Side-chain choices in a minibinder for a Planctomycetota response regulator receiver protein

The target is a response regulator receiver protein from Planctomycetota, possibly a single domain of it: MASDSDSAMNDSDVISQASGSDDSSPSTGMVVFLSGDLIFASRVRAAATGAGLEFKLAGNLPEQSEHPVRFIVVDLSTRSKVVDGLMADVNQRFPDAQVIAYAPHVQVQRIRDARQHGIPTVLTRGQFNEGLTAMFEQ

The starting design is a 79-residue minibinder: QRGDRERARRIVRQAREIAEELGSEELIRMADEMERRPPKIPDPAFYEEVIDLIEESGDDDWREDVLSSLFAQVMAANQ

Modelled complex:
Amino acid sequence: MASDSDSAMNDSDVISQASGSDDSSPSTGMVVFLSGDLIFASRVRAAATGAGLEFKLAGNLPEQSEHPVRFIVVDLSTRSKVVDGLMADVNQRFPDAQVIAYAPHVQVQRIRDARQHGIPTVLTRGQFNEGLTAMFEQ
Amino acid sequence: QRGDRERARRIVRQAREIAEELGSEELIRMADEMERRPPKIPDPAFYEEVIDLIEESGDDDWREDVLSSLFAQVMAANQ
């Protein structure tokens, strides 16, 4: 239809691409991924984007965020150190966020330690990977 | 195409500088190989963002983990 009009356009306005890329209004939620693993980072970013959320890779929990933080995902293989004190920081800084951690199933002590520090959802890497596509649906 | 190679070389050079700053002989060796045989980098804009995060971070353990993951991912894509 005519709309392709301009498509490109309307306004040329860089239509959907601009909208898509700048759909980060202040109310848009965010997934924060605490990890040093870039292979999973791309998958987590895709899942966040599919749920309409922004994505941030970081090594430590941010002090503040331009977007409401809805999910905090912790890769225990590369960031087990952040677990100590994490839930207190989340409750203070991003109280609406759901916290999800994961580790390979053989890293039993990391899984146990994360649960002992109060992280409400601790998955094996296989469980995380299997659930990832729908994980951030709100 | 030609811009893609220059972009890839720039990414590898930046990664090497970080590897040298971290003092990791293994990461420096991997960077040397990639400079000699520039790799194809499948999502260069993402890697550029990651390099910026590594440069801004004061957490050397995390910087080493992420840089190691970057090199491993690039090597896997070029097999």
């Amino acid at each position: 239809m005519a709309s392709d009009s301009d498509s490109a356009m309307n306004d040329s306005d860089v239509i959907s691409q601009a909208s898509g890329s700048d759909d980060s209004s202040p109310s848009t939620g965010m997934v924060v991924f605490l990890s040093g693993d870039l292979i999973f980072a791309s998958r987590v970013r895709a899942a966040a984007t599919g749920a309409g959320l922004e994505f941030k890779l970081a090594g430590n929990l941010p002090e503040q965020s331009e977007h409401p933080v809805r999910f905090i995902v912790v890769d225990l293989s590369t960031r087990s150190k952040v677990v100590d004190g994490l839930m207190a920081d989340v409750n203070q800084r991003f109280p609406d966020a759901q916290v999800i951690a994961y580790a390979p199933h053989v890293q039993v002590q990391r899984i146990r330690d994360a649960r002992q520090h109060g992280i409400p959802t601790v998955l094996t890497r296989g469980q995380f990977n299997e659930g990832l596509t729908a994980m951030f649906e709100q | 195409q030609r811009g893609d190679r220059e972009r890839a070389r720039r990414i590898v050079r930046q990664a090497r500088e970080i590897a040298e700053e971290l003092g990791s002989e293994e990461l420096i060796r991997m960077a040397d190989e990639m400079e000699r045989r520039p790799p194809k980098i499948p999502d260069p804009a993402f890697y550029e963002e990651v390099i910026d995060l590594i440069e801004e971070s004061g957490d050397d353990d995390w910087r080493e983990d992420v840089l190691s993951s970057l090199f491993a991912q690039v090597m896997a894509a070029n097999q």

All structures and binding changes here come from computer predictions of each variant's interface, not from measurements.

Problem. The parent sequence, meaning the best binder so far, is initially the starting design. What does the swap V66→S in its helix 4 do?

Solution. Predicted binding is far weaker, and the parent sequence stays. Binder V66 rests against target G36 and L38, whereas the serine candidate cannot be placed reliably on the target. A small polar side chain probably covers this loop poorly, since both glycine and leucine offer nonpolar surface.

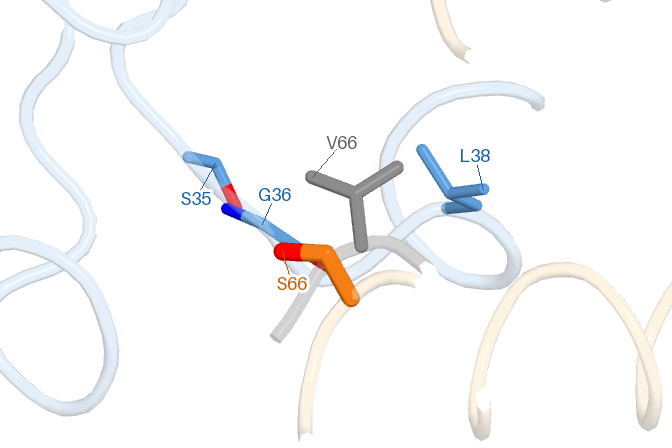
V66→S beside target S35, G36 and L38, with the old side chain gray, the new one orange and target residues blue. These views use one predicted model apiece and draw its polar contacts as dashes; the discussion ignores those that don't recur across predictions.

Problem. How does a candidate with W62→N, also in helix 4, fare?

Solution. It is expected to be a much weaker binder and is dropped. Binder W62 hydrogen-bonds to the backbone of target S35 and lies against target A58, G59 and R79. With asparagine, no dependable complex emerges. Asparagine can donate a hydrogen bond too, so the likely loss is the reach and breadth of the indole ring.

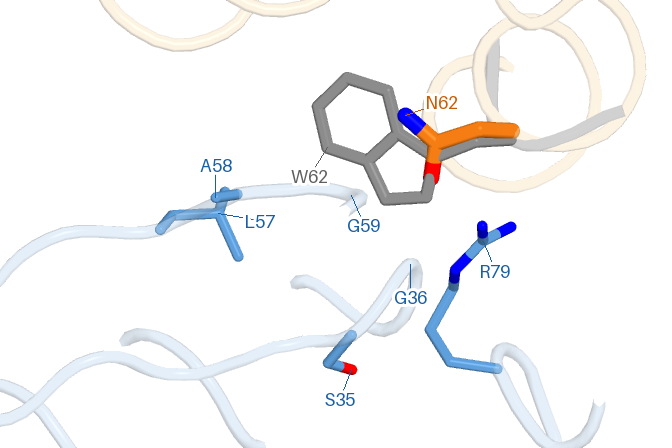
W62→N, overlaid on the parent's pose, with target S35, L57, A58, G59 and R79.

Problem. What follows from V66→I in helix 4?

Solution. This swap is predicted to boost binding, and the candidate becomes the parent sequence. Isoleucine keeps valine's contacts with target G36 and L38 and adds D37, suggesting that its extra carbon fills space along the loop. The binder also shifts: its F46 meets target A41 and its E49 forms a salt bridge with target R45, while its Q73 leaves target I39.

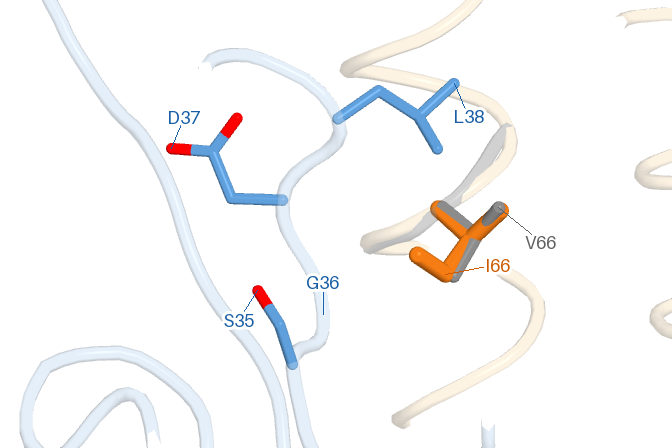
V66→I with target G36, D37 and L38, the old binder overlaid on the new pose.

Problem. What is the effect of Q1→S + D65→E, at the N-terminus and in helix 4?

Solution. Predicted binding is stronger, and both swaps carry forward. Binder D65 only grazes target G36, but the longer glutamate settles against it and forms a salt bridge with target R79, which binder D59 gives up. Binder F46 also trades target L38 for S42. Position 1 has no lasting contact either way, so glutamate's reach is the likelier cause, though it is not tested alone.

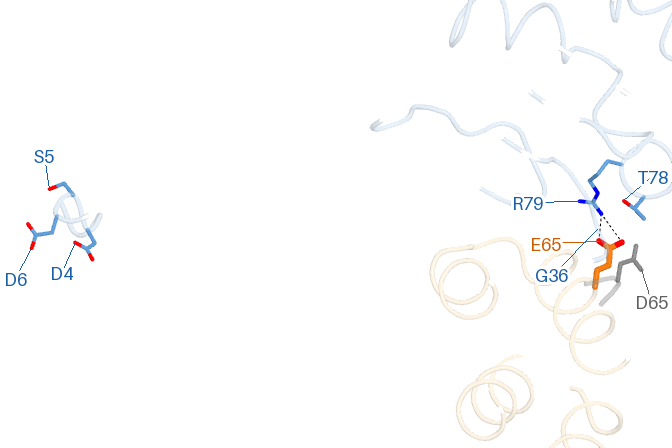
D65→E with target G36, T78 and R79.

Problem. How does I66→S in helix 4 compare with this parent sequence?

Solution. The candidate is a far poorer predicted binder and is discarded. Binder I66 covers target G36, D37 and L38, and serine again leaves the binder without a credible placement. Even with E65 present, this position appears to need hydrophobic bulk.

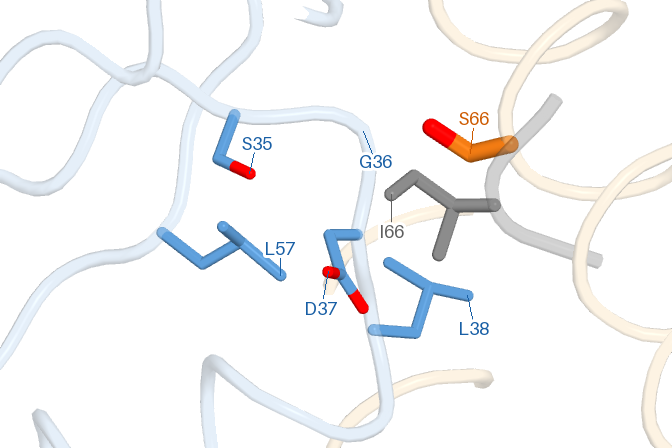
I66→S with target G36, D37, L38 and L57.

Problem. What happens with D43→W + W62→Q, in the loop before helix 3 and in helix 4?

Solution. The pair is predicted to diminish binding sharply, so neither swap is kept. In the parent, binder D43 only brushes target S42 and R45, while W62 bonds to the target S35 backbone and spans L57, A58 and G59. The candidate has no trustworthy pose. Given the asparagine result, losing W62 could be enough, although W43 may contribute.

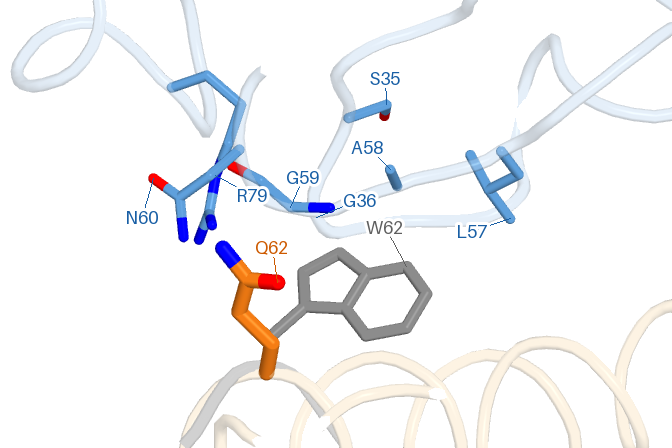
W62→Q, overlaid on the parent's pose, with target S35, L57, A58, G59 and R79.

Problem. How does D43→S + F46→A, around the start of helix 3, turn out?

Solution. This candidate is predicted to bind much worse and is set aside. Binder F46 lies across target A41, S42 and R45, a helical surface that D43 merely skims. After the swaps, the binder's placement is uncertain. Removing the aromatic ring is the more plausible cause, but the lost negative charge near R45 cannot be excluded.

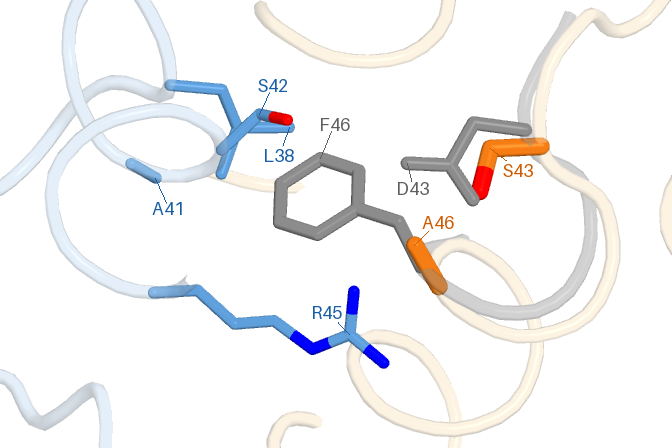
F46→A + D43→S, overlaid on the parent's pose, with target L38, A41, S42 and R45.

Problem. What comes of E25→P + L53→A + E56→A + Q73→I, spread over helices 2, 3 and 4?

Solution. The candidate is a better predicted binder and becomes the parent sequence. Binder Q73 touches target L38 and hydrogen-bonds to its backbone, whereas isoleucine keeps only the packing, perhaps as a better nonpolar match. Binder E49 now also leans on target R45. Meanwhile, A53 retains just a trace of leucine's contact with target L57, A56 loses a faint touch on target K56, and position 25 stays off the interface. No single swap can be credited.

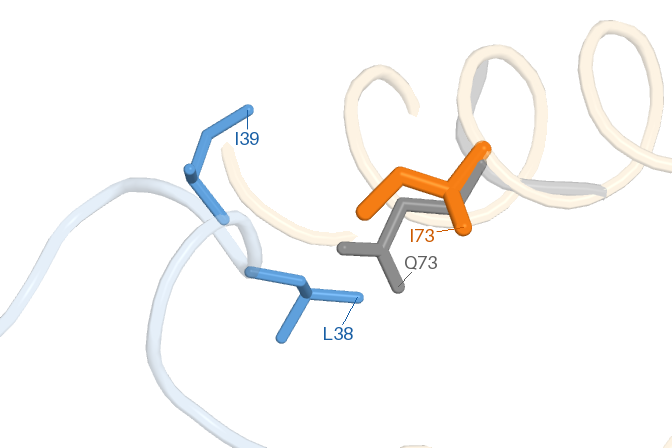
Q73→I with target L38 and I39, the old binder overlaid on the new pose.

Problem. What do D4→S + K40→H, in helix 1 and a loop, do?

Solution. Predicted binding is weaker, leaving the parent sequence unchanged. Neither position holds a steady target contact before or after. Elsewhere, binder E65 loses target R79, which D59 and W62 pick up, binder I66 and S69 leave target D37, and binder I73 meets target I39. The contacts do not explain how these swaps cause that rearrangement.

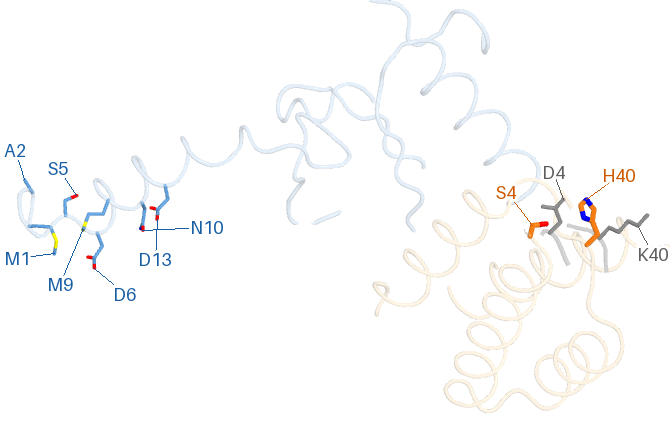
K40→H + D4→S with target M1, A2, S5, D6, M9, N10 and D13.

Problem. How does R7→K + D43→T + F46→L + A53→P, in helix 1 and in and around helix 3, fare?

Solution. It is expected to be a far weaker binder and is not kept. Binder T43 loses aspartate's salt bridge with target R45, and L46 reaches target A41 and S42 but no longer R45. The pose moves, undoing binder E49's packing on R45 and E65's bridge to target R79, despite new bridges from binder D59 and D61. Position 7 makes no steady contact, and P53 loses alanine's light touch on target L57. A loosened hold on R45 is a plausible cause, as is proline straining helix 3.

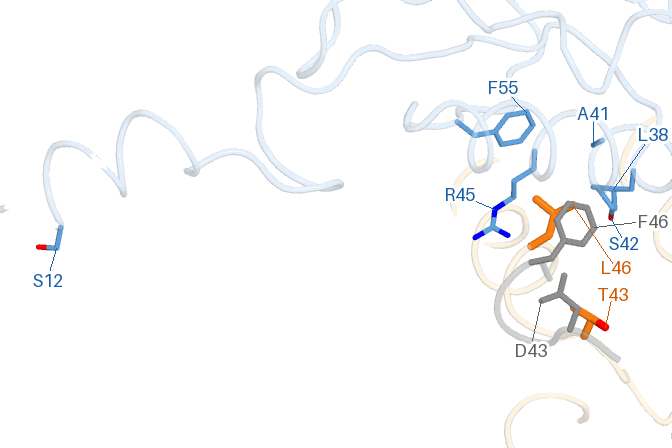
F46→L + D43→T with target A41, S42 and R45.

Problem. What is the result of D4→H + L70→F, in helices 1 and 4?

Solution. Predicted binding is about the same, and the parent sequence stands. Binder L70 sits against target L38, while phenylalanine only grazes it, and position 4 remains without steady contact. The larger ring seems tolerated but brings no evident advantage.

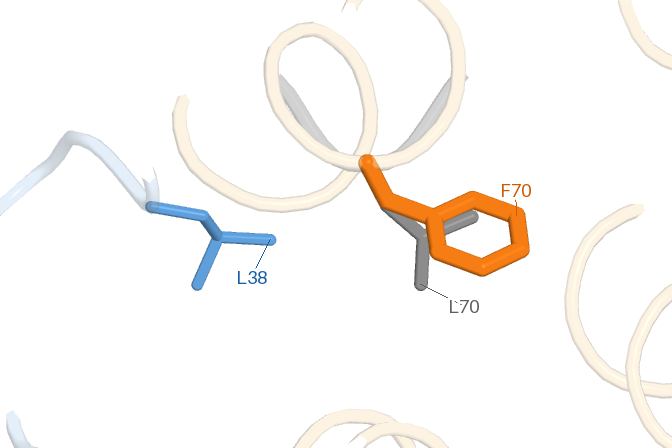
L70→F with target L38.

Problem. What happens with S1→Q + I41→E + A45→T + E65→V, in loops and helices 3 and 4?

Solution. These swaps are predicted to diminish binding greatly and are dropped. Binder V65 still touches target G36 but cannot form glutamate's salt bridge with target R79. Binder D59 pairs with target R79 and K81 instead, while D43's bridge to target R45 and E49's packing on it disappear. Positions 1 and 41 lack steady contacts, and position 45 still just skims R45. Losing E65's charge may matter, though the other swaps could share responsibility.

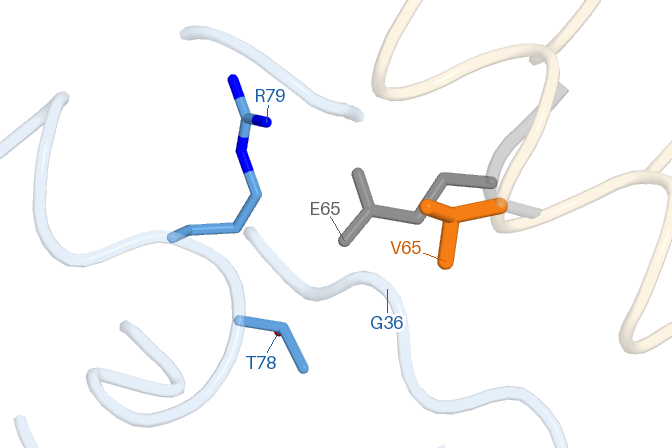
E65→V with target G36, T78 and R79.

Problem. How does I41→L + E49→D + A53→S + E65→M, in a loop and helices 3 and 4, compare?

Solution. The candidate is predicted to bind worse, so the parent sequence remains. Binder M65 touches target G36 and T78 but forfeits the R79 bridge. The shorter D49 keeps its bridge to target R45 without packing against it, and binder I66 loses target D37 and L38. Binder S53 gains a hydrogen bond to the target L57 backbone, while position 41 stays uninvolved. The gains apparently do not make up for what the glutamates and I66 provided.

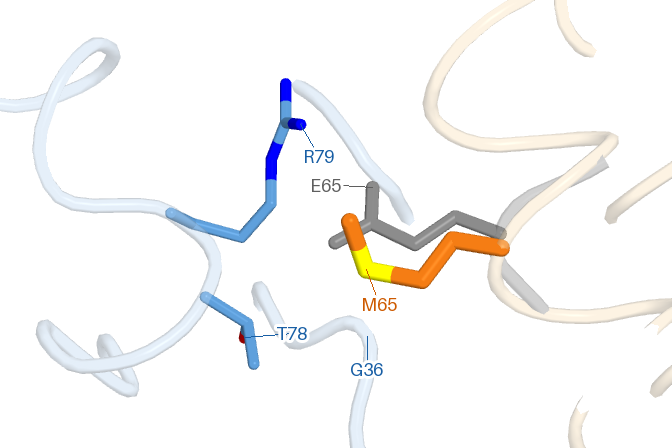
E65→M with target G36, T78 and R79.

Problem. What does L70→I in helix 4 do on its own?

Solution. It gives a poorer predicted binder and is not carried forward. Both side chains contact target L38, but binder E65 now loses target G36 and R79, and I66 loses target D37, despite new contacts from binder D59, W62 and I73. Isoleucine branches closer to the backbone than leucine or phenylalanine, which may alter how helix 4 seats.

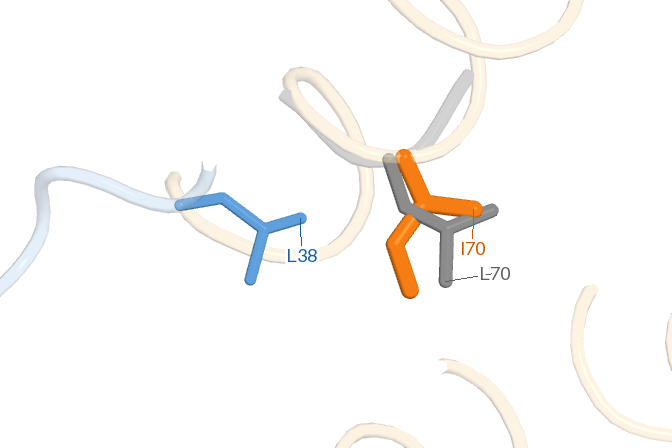
L70→I with target L38, the old binder overlaid on the new pose.

Problem. What follows from S1→Q + K40→E + A53→L + I66→V, in loops and helices 3 and 4?

Solution. Predicted binding is weaker, and the parent sequence is retained. Binder V66 keeps target G36 and L38 and gains a backbone hydrogen bond with G36, but lacks isoleucine's reach to target D37 and L57. Binder L53 regains L57, while positions 1 and 40 have no steady contacts. As the pose shifts, binder S69 hydrogen-bonds to D37, but F46 leaves target S42 and E49 stops packing on target R45. The result fits the earlier preference for isoleucine over valine without isolating it.

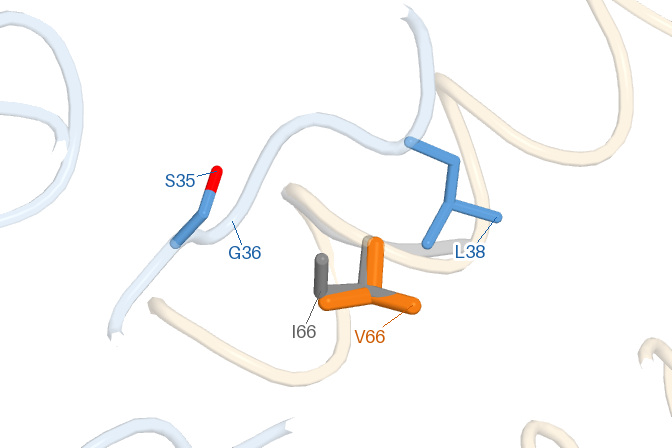
I66→V with target S35, G36 and L38, the old binder overlaid on the new pose.

Problem. How does F46→S + W62→T + S69→K + I73→W, in helices 3 and 4, turn out?

Solution. This candidate is expected to be a much weaker binder and is discarded. The swaps remove the aromatic rings at binder positions 46 and 62. They also put bulkier side chains where binder S69 touches target D37 and L38, bonding to the L38 backbone, and where I73 meets L38. No convincing complex is predicted. Losing W62 could suffice, so this says little about K69 or W73.

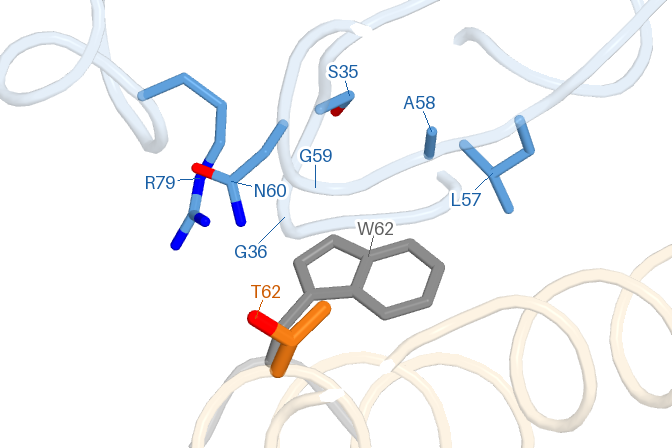
W62→T, overlaid on the parent's pose, with target S35, L57, A58, G59 and R79.

The best design overall carries Q1→S + E25→P + L53→A + E56→A + D65→E + V66→I + Q73→I. It is a far better predicted binder than the start, with a confidently modelled interface: SRGDRERARRIVRQAREIAEELGSPELIRMADEMERRPPKIPDPAFYEEVIDAIEASGDDDWREEILSSLFAIVMAANQ

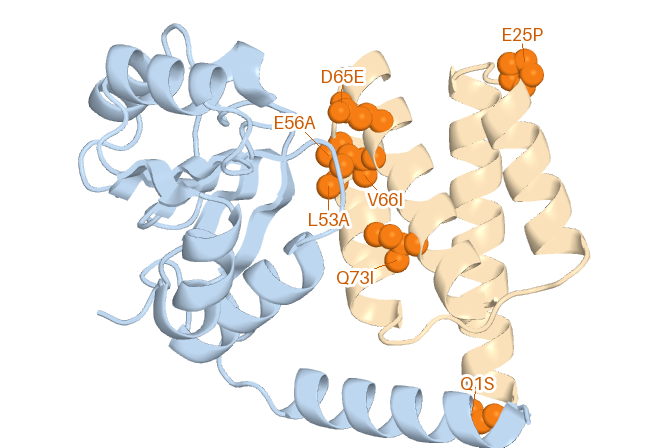
The final complex, with the target pale blue, the binder pale orange and side chains that differ from the start as orange spheres.

The predictions favor a binder that covers the target's G36 to L38 loop with nonpolar side chains. Binder position 66 does best with isoleucine, and V50, L70 and I73 gather around target L38, while the small S69 hydrogen-bonds to its backbone. Tryptophan at binder position 62 supplies both a bond to the target S35 backbone and a broad surface against target L57 to G59. On the target's helix, F46 is the favored partner for A41, S42 and R45. Acidic binder residues meet the flanking arginines, with D43 and E49 at target R45 and the long reach of E65 at target R79.

The clearest things to avoid are serine at binder position 66, a smaller polar replacement for W62 and, less severely, isoleucine at 70. Shrinking F46 or removing E65's charge also looks unfavorable, though that evidence comes only from combined swaps. Even positions without steady target contacts deserve care, since changing them can lower predicted binding.